Side-chain substitutions in a nanobody against a Mesorhizobium DUF982 protein

A proline, set in a loop shortly before two consecutive glutamates, marked the site considered here on the DUF982 domain-containing protein from Mesorhizobium. The site also took in charged strand residues and part of a helix.

Target sequence: MDQLHFFSPVRISRGQGHPAEEIDSVAEAMMFLRKWPTGRRGPVYQCALNCCSAALSGQMSAEEARKAFTGFARITRLLDDDMALPVGGEGKASVHALRR

Starting nanobody (VHH) sequence: EVQLVESGGGLVQPGGSLRLSCAASGFDSGRPALYWVRQAPGKGLEWVSFISQRGDYIQYPQSVRGRFTISRDNAKNTLYLQMNSLRPEDTAVYYCAKPGPGGFLSENLEDHFVRGQGTLVTVSS

Modelled complex:
């Protein structure tokens, strides 16, 4: 089973001033989750972590893990793609780029 | 191992154009979303364009919107940046880049990009 790569990537958007990111495999989703803030690790986080772990051990498909990770991203507001359309992404909030 | 090699930089007058290229290889089984980032002398990294894995979603910061165009040719494993209407403030080393693990959870872009050696663009009279 192809638990390493998603059929289509999950696009992560943190909104204004942040460039988008694409997560296209279970391994990348796990790495994202492992760096997620400890104080924000609620039930949806645990579900995504457990599903990605099961997919890496061959007990779940990559696409099922993708669905769980997408649910986590939706609840934590990482998928607000209508707010992340190209014209609004980053010009004012360049905290990652020095403008001062 | 991922390898990113930029080329096409040089000296250009204000209002001029340049096209940067990036040879991108070593990706495990897929081709990730890619970025152009730049670093002006004495400054930190600034992202200047994003293109999705399939090339169907593109994002620019306001500082370059309407002047820069990112594109990719997945058959050639090549990323391009067409830069038009160049200004002196566009002077920088330009890098093509992929995100590292964890993406943008840190506020510091330098912590989350894997990039090549860069190509210098100087915009000056």
């Amino acid at each position: 089973m192809d638990q390493l790569h998603f059929f289509s990537p999950v696009r992560i958007s943190r909104g204004q001033g942040h460039p988008a990111e694409e997560i296209d495999s279970v391994a990348e989703a796990m790495m994202f989750l492992r760096k997620w803030p400890t104080g924000r690790r609620g039930p949806v986080y645990q579900c995504a972590l457990n599903c990605c772990s099961a997919a890496l051990s061959g007990q779940m498909s990559a696409e099922e893990a993708r669905k769980a990770f997408t649910g986590f991203a939706r609840i934590t507001r990482l998928l607000d793609d209508d707010m992340a359309l190209p014209v609004g992404g980053e010009g004012k909030a360049s905290v990652h780029a020095l403008r001062r | 191992e991922v390898q990113l090699v930029e080329s096409g930089g040089g000296l250009v007058q204000p209002g001029g154009s340049l096209r940067l290229s990036c040879a991108a290889s070593g990706f495990d089984s897929g081709r990730p979303a890619l970025y152009w980032v730049r670093q002006a002398p004495g400054k930190g990294l600034e992202w200047v364009s994003f293109i999705s894995q399939r090339g169907d979603y593109i994002q620019y910061p306001q500082s370059v919107r309407g002047r820069f165009t990112i594109s990719r040719d997945n058959a050639k494993n090549t990323l391009y940046l067409q830069m038009n209407s160049l200004r002196p403030e566009d002077t920088a080393v330009y890098y093509c880049a992929k995100p590292g693990p964890g993406g943008f959870l840190s506020e510091n872009l330098e912590d989350h990009f894997v990039r090549g050696q860069g190509t210098l663009v100087t915009v000056s009279s």

All structures and outcomes were computed rather than measured, with each effect judged by comparing the scores of predicted interfaces. Each step mutated the parent sequence, meaning the best nanobody up to that point. Residues were numbered sequentially along each chain, without an antibody numbering scheme.

The first step, P99I in CDR3, gave a far better predicted binder. The starting nanobody could not be placed reliably on the target, whereas the variant could. Ile99 itself held no steady contact, so the benefit was probably indirect: proline restricts the backbone, and removing it may have let CDR3 adopt a more suitable shape. The variant became the parent sequence.

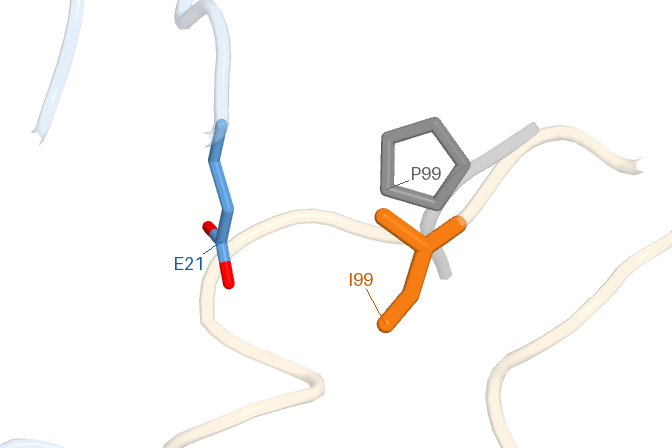
P99I is shown with the old side chain in gray, the new one in orange and target Glu21 in blue. Each close-up shows one of several predicted models, with close polar atoms joined by dashes; some don't hold up in repeat predictions, and the text doesn't count them.

Q59Y in CDR2 greatly reduced predicted binding. Gln59 had rested against target Pro19 and hydrogen-bonded to the backbone of target Ala20. With tyrosine, the model no longer found a dependable binding arrangement, suggesting that a rigid ring fitted poorly beside this target loop. Gln59 was retained.

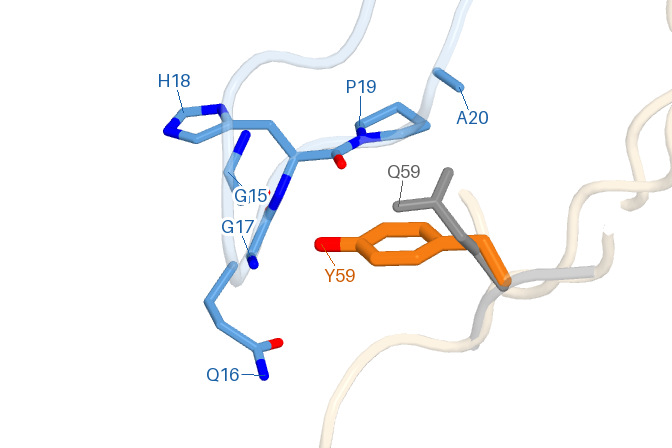
Q59Y is laid onto the earlier design's pose, beside target residues Gly15 to Ala20.

With P32K in CDR1, predicted binding was stronger. Pro32 had lacked a regular partner, while Lys32 formed a salt bridge with Glu28 on the target helix. The nanobody shifted, and its Arg31 gained hydrogen bonds to target His5 and the Phe6 backbone. Meanwhile, binder Lys98 lost its own bridge to Glu28, and binder Pro101 left the helix. Pairing with this glutamate from CDR1 apparently allowed a better overall fit, and P32K was carried forward.

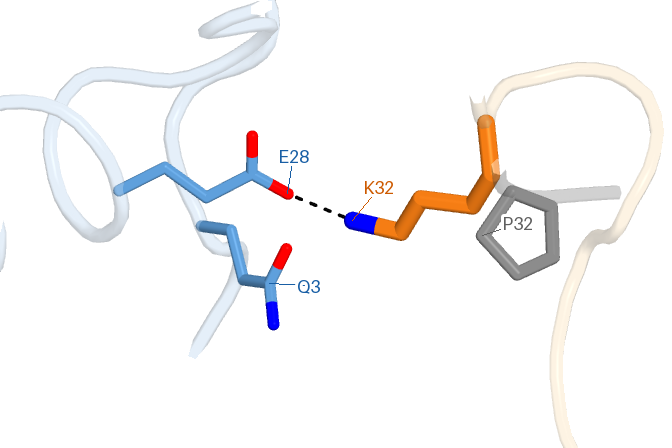
P32K is shown with target Gln3 and Glu28.

The Q59F variant was far inferior by the score and was set aside. Phe59 kept neither the packing on target Pro19 nor the hydrogen bond to Ala20. The nanobody also moved, breaking a contact that its Ile99 had by now made with target Glu21. Since phenylalanine lacks the hydroxyl of tyrosine, the ring they share was the likelier source of trouble.

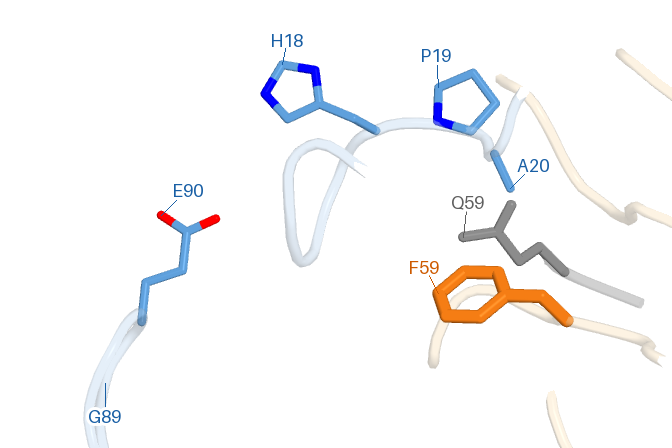
Q59F is shown with target His18, Pro19, Ala20, Gly89 and Glu90.

Y57D in CDR2 was predicted to weaken binding. Tyr57 had lain against target Arg11, and aspartate preserved that contact while adding a salt bridge. However, the complex rearranged, separating binder Gln59 from target Pro19 and binder Ile99 from target Glu21. An exposed charge pair may have been worth less than a broad ring against the arginine, and Tyr57 stayed.

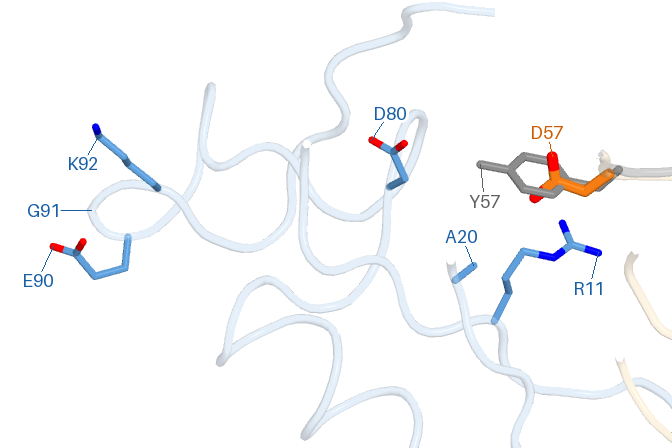
Y57D is shown with target residues including Arg11, Ala20 and Asp80.

At the neighboring position, D56Y left predicted binding essentially unchanged. Asp56 had formed a salt bridge with target Arg11, whereas Tyr56 found no lasting partner, and binder Gln59 slipped off target Pro19. The bridge therefore seemed dispensable, but the mutation offered no advantage and was not adopted.

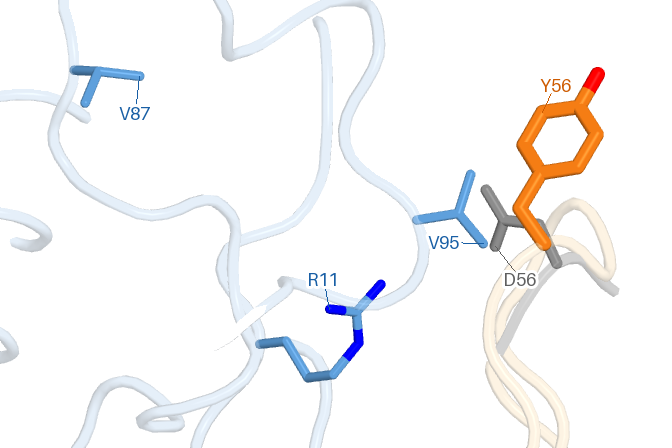
D56Y is shown with target Arg11, Val87 and Val95.

G103Y in CDR3 produced a poorer predicted binder. Gly103 had only grazed target Glu21. Tyr103 packed against target Pro19 and Glu21, hydrogen-bonded to the Pro19 backbone and bonded to Glu21 through its own backbone. The nanobody shifted, though, and its Ile99 lost Glu21. The added contacts did not explain the decline, which may have reflected a need for glycine's flexibility. Gly103 was kept.

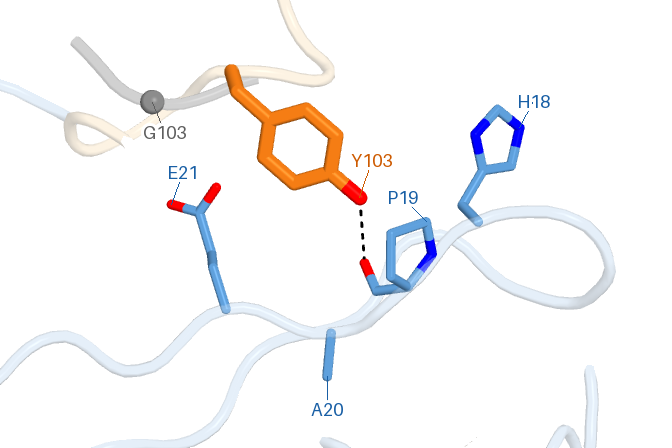
G103Y is shown with target His18, Pro19, Ala20 and Glu21.

Predicted binding was much weaker after F50E in CDR2. Phe50 had covered target Ala20 and Glu22, while Glu50 lay against Pro19 and Ala20 and hydrogen-bonded to the Ala20 backbone. In the altered complex, binder Gln59 lost its hold on that loop and binder Asp56 lost target Arg11. Exchanging a hydrophobic ring for a negative charge near Glu22 probably cost packing and introduced repulsion. The mutation was discarded.

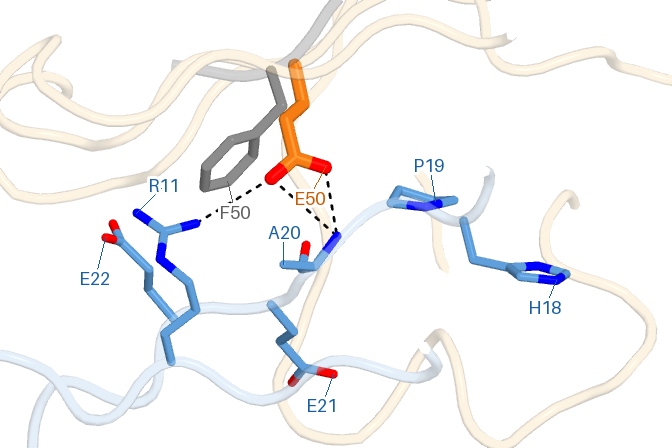
F50E is shown with target Arg11 and residues His18 to Glu22.

The conservative CDR1 mutation R31K reduced predicted binding. Arg31 had packed against and hydrogen-bonded to target His5, bonded to the Phe6 backbone and formed a salt bridge with Asp24. Lys31 merely brushed Asp24 in a shifted complex. Positive charge alone seemed insufficient, perhaps because the flat guanidinium group of arginine can engage several partners at once. Arg31 remained.

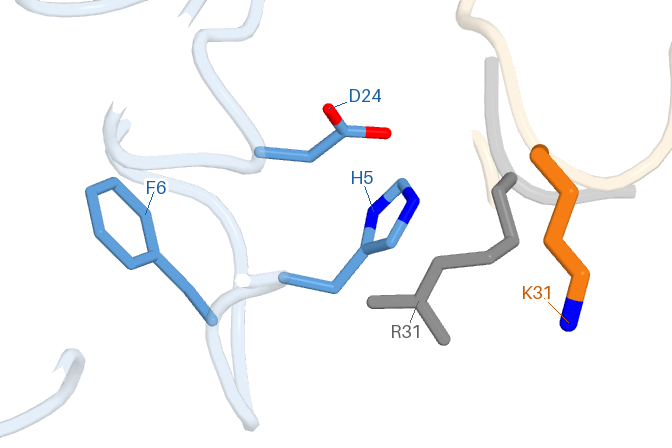
R31K is shown with target His5, Phe6 and Asp24.

Y35L, also in CDR1, made a far poorer predicted binder and was rejected. Tyr35 had set its ring against target Pro19 and hydrogen-bonded to the Ala20 backbone. The leucine variant could not be positioned with confidence. Aromatic rings pack well on proline, and leucine offers neither a ring nor a hydroxyl, although this step could not separate the two losses.

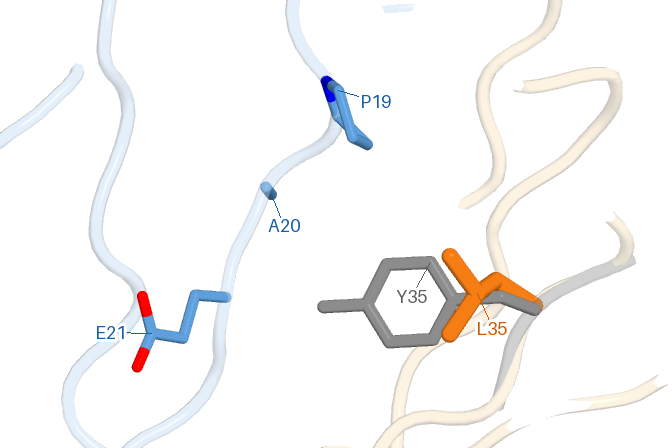
Y35L is laid onto the earlier design's pose, with target Pro19, Ala20 and Glu21.

F104H in CDR3 scored about level with the parent sequence. Phe104 had contacted target Arg14 and Glu21, with its backbone hydrogen-bonded to Glu21. His104 bonded to Glu21, packed on target Ile23 and Phe32, and reached target Lys35 through its backbone. These gains may have offset the contacts lost, including the bond from binder Arg31 to target His5. The parent sequence stood.

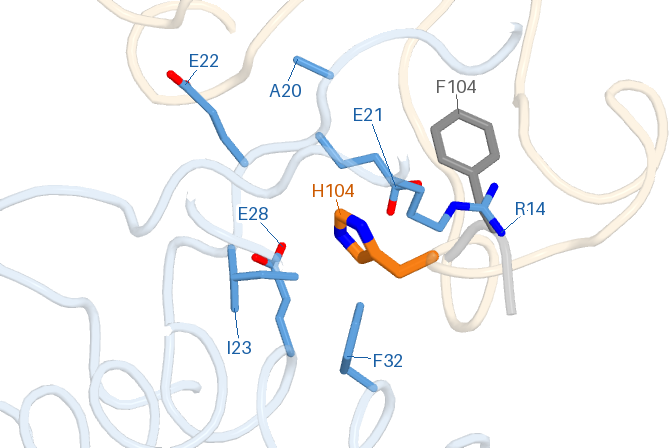
F104H is shown with target residues including Arg14, Glu21, Ile23 and Phe32.

A larger ring, introduced by F104W, made no appreciable difference to predicted binding. As the nanobody moved, Trp104 spread across target Glu21, Glu22 and Ile23 on the strand and Glu28, Met31 and Phe32 on the helix, while binder Gln59 lost its packing on target Pro19. The position appeared to accept rings of varied size without rewarding extra bulk, and Phe104 was kept.

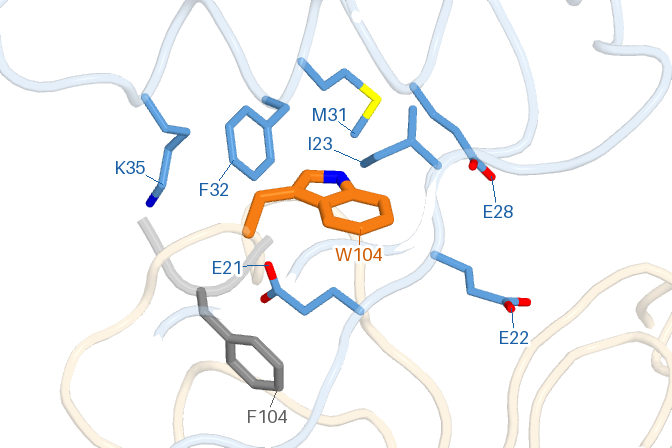
F104W is shown with target Glu21, Glu22, Ile23, Glu28, Met31, Phe32 and Lys35.

After I99V, predicted binding was practically unchanged. Valine leaned on target Glu21 as isoleucine had, despite some movement of the complex. This agreed with the idea that the earlier gain came from replacing proline and did not depend on the full length of isoleucine. Ile99 stayed.

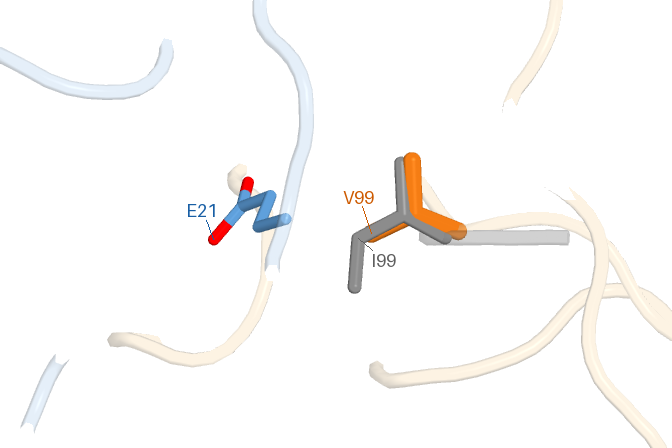
I99V is shown with target Glu21.

R54K in CDR2 gave a comparable predicted binder and was not taken forward. Arg54 had hydrogen-bonded to the backbone of target Phe7 and touched Ser8, whereas Lys54 made no persistent contact. Those interactions seemed to contribute little, in contrast to the ones removed by the same exchange at binder position 31.

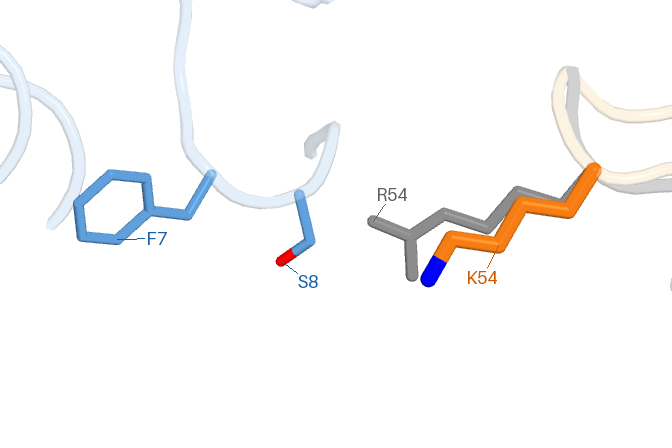
R54K is shown with target Phe7 and Ser8.

Q59M was roughly neutral by the score. Met59 gave up the hydrogen bond to the target backbone but packed against Pro19 and Ala20, and a shift brought binder Pro101 onto the target helix. Taken with the tyrosine and phenylalanine results, this suggested that a slender, flexible side chain mattered more here than the hydrogen bond. The parent sequence kept Gln59.

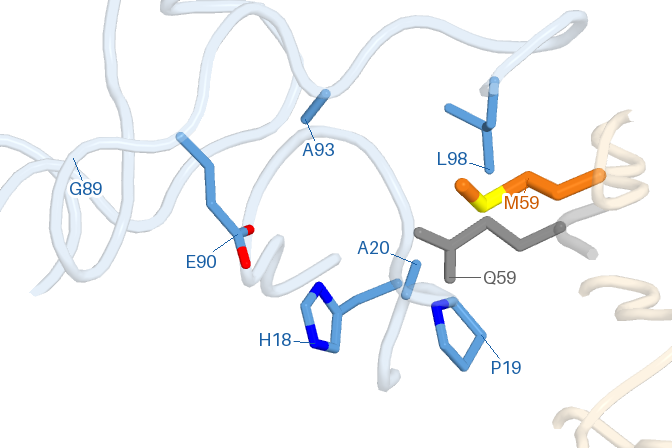
Q59M is shown with target residues including His18, Pro19 and Ala20.

H112K in CDR3 improved predicted binding. His112 had made no consistent contact, but Lys112 lay along target Glu21 and formed a salt bridge with it. The longer, charged side chain apparently gained enough to outweigh both its proximity to the positive target Arg14 and the loss of the bond from binder Arg31 to the target Phe6 backbone. This variant became the parent sequence.

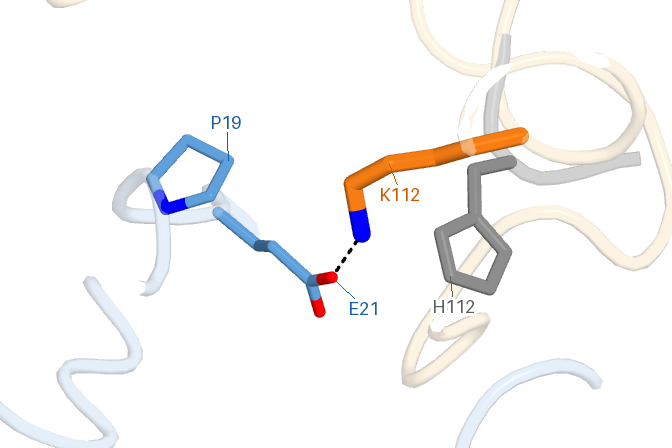
H112K is shown with target Pro19 and Glu21.

S52W in CDR2 was predicted to weaken binding severely. Ser52 had scarcely reached target Arg11 and Glu22, and Trp52 packed against both. The nanobody was displaced, gaining hydrogen bonds elsewhere but pulling its Phe50 off target Glu22 and its Arg54 off target Phe7 and Ser8. The indole was probably too large for the available space, and serine was retained.

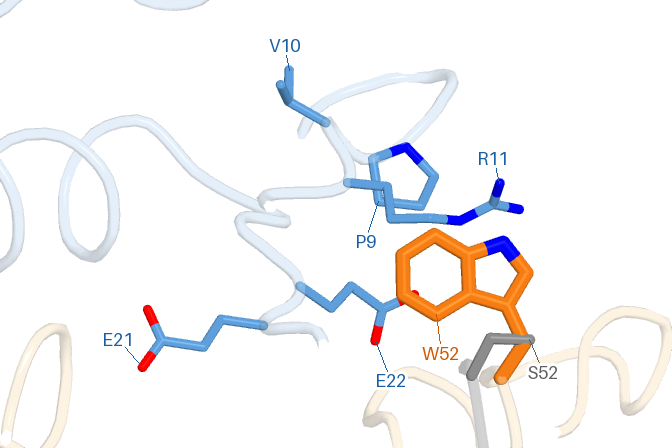
S52W is shown with target Pro9, Val10, Arg11, Glu21 and Glu22.

G103Y, repeated in the parent sequence that now carried Lys112, was far inferior by the score. This time tyrosine only skimmed target Glu21, as glycine had. In the shifted complex, the backbone of binder Gly102 lost its bond to target Lys35, and Lys112 no longer packed on Glu21. Tyrosine thus fared poorly with or without new contacts of its own, pointing to a disturbance of CDR3, and it was again rejected.

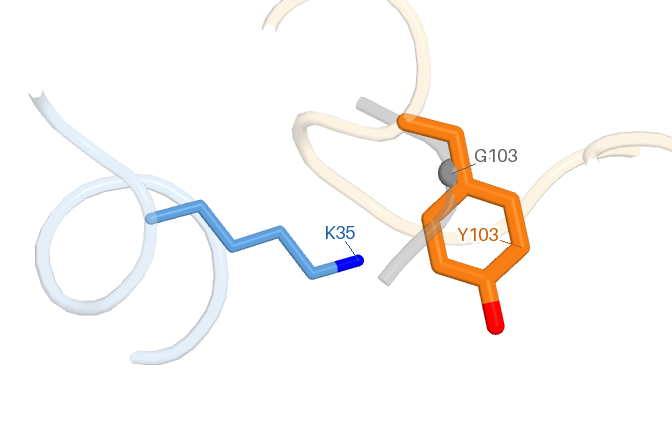
G103Y is shown near target Lys35, with the old binder laid onto the new pose.

With K32N, predicted binding was weaker. The salt bridge from Lys32 to target Glu28 dwindled to a marginal contact, and binder Gln53 and Arg54 lost contacts with target Asp24 and Ser8, respectively. Like the original proline, asparagine lacks the reach and charge of lysine, which supported a role for the bridge. Lys32 was kept.

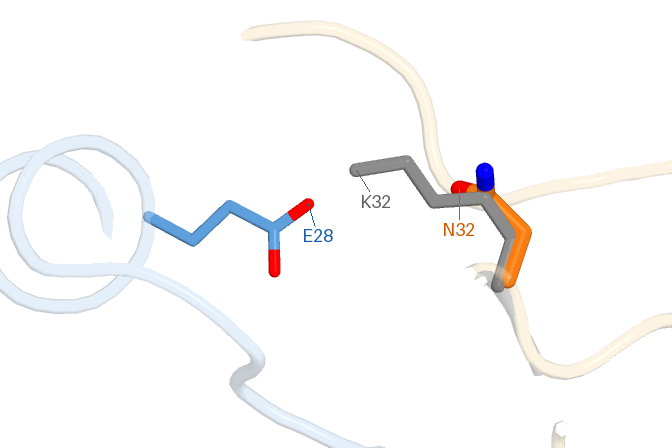
K32N is shown with target Glu28.

The best design overall was P32K+P99I+H112K, a far better predicted binder than the start, with a confidently modelled interface.

Final sequence: EVQLVESGGGLVQPGGSLRLSCAASGFDSGRKALYWVRQAPGKGLEWVSFISQRGDYIQYPQSVRGRFTISRDNAKNTLYLQMNSLRPEDTAVYYCAKIGPGGFLSENLEDKFVRGQGTLVTVSS

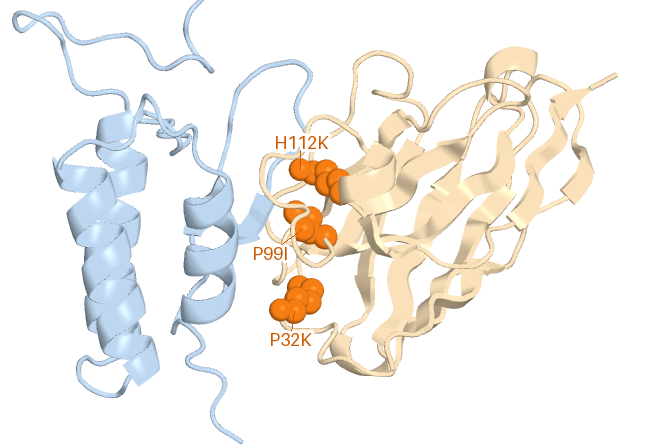
The whole final complex is shown with the target in pale blue, the binder in pale orange and the side chains that differ from the start as orange spheres.

Against this target, the predictions favored long, positive side chains facing the acidic residues: binder Lys32 at target Glu28, Lys112 at target Glu21, and Arg31, in preference to lysine, at target Asp24. Around target Pro19 and Ala20, they favored the aromatic binder residues Tyr35 and Phe50, together with a flexible glutamine or methionine at position 59. Binder Tyr57 suited target Arg11 better than aspartate did. In CDR3, isoleucine or valine served at position 99, and each ring tried was acceptable at 104. In the final model, binder Phe104 and the untested Leu105 covered the hydrophobic patch around target Phe32.

The predictions disfavored proline at binder position 99, aromatic rings at 59, leucine at 35, a negative charge at 50, and bulky replacements for Ser52 or Gly103, while positions 54 and 56 tolerated the changes tried. An added contact was no guarantee of stronger predicted binding, particularly when it came with the loss of established contacts elsewhere.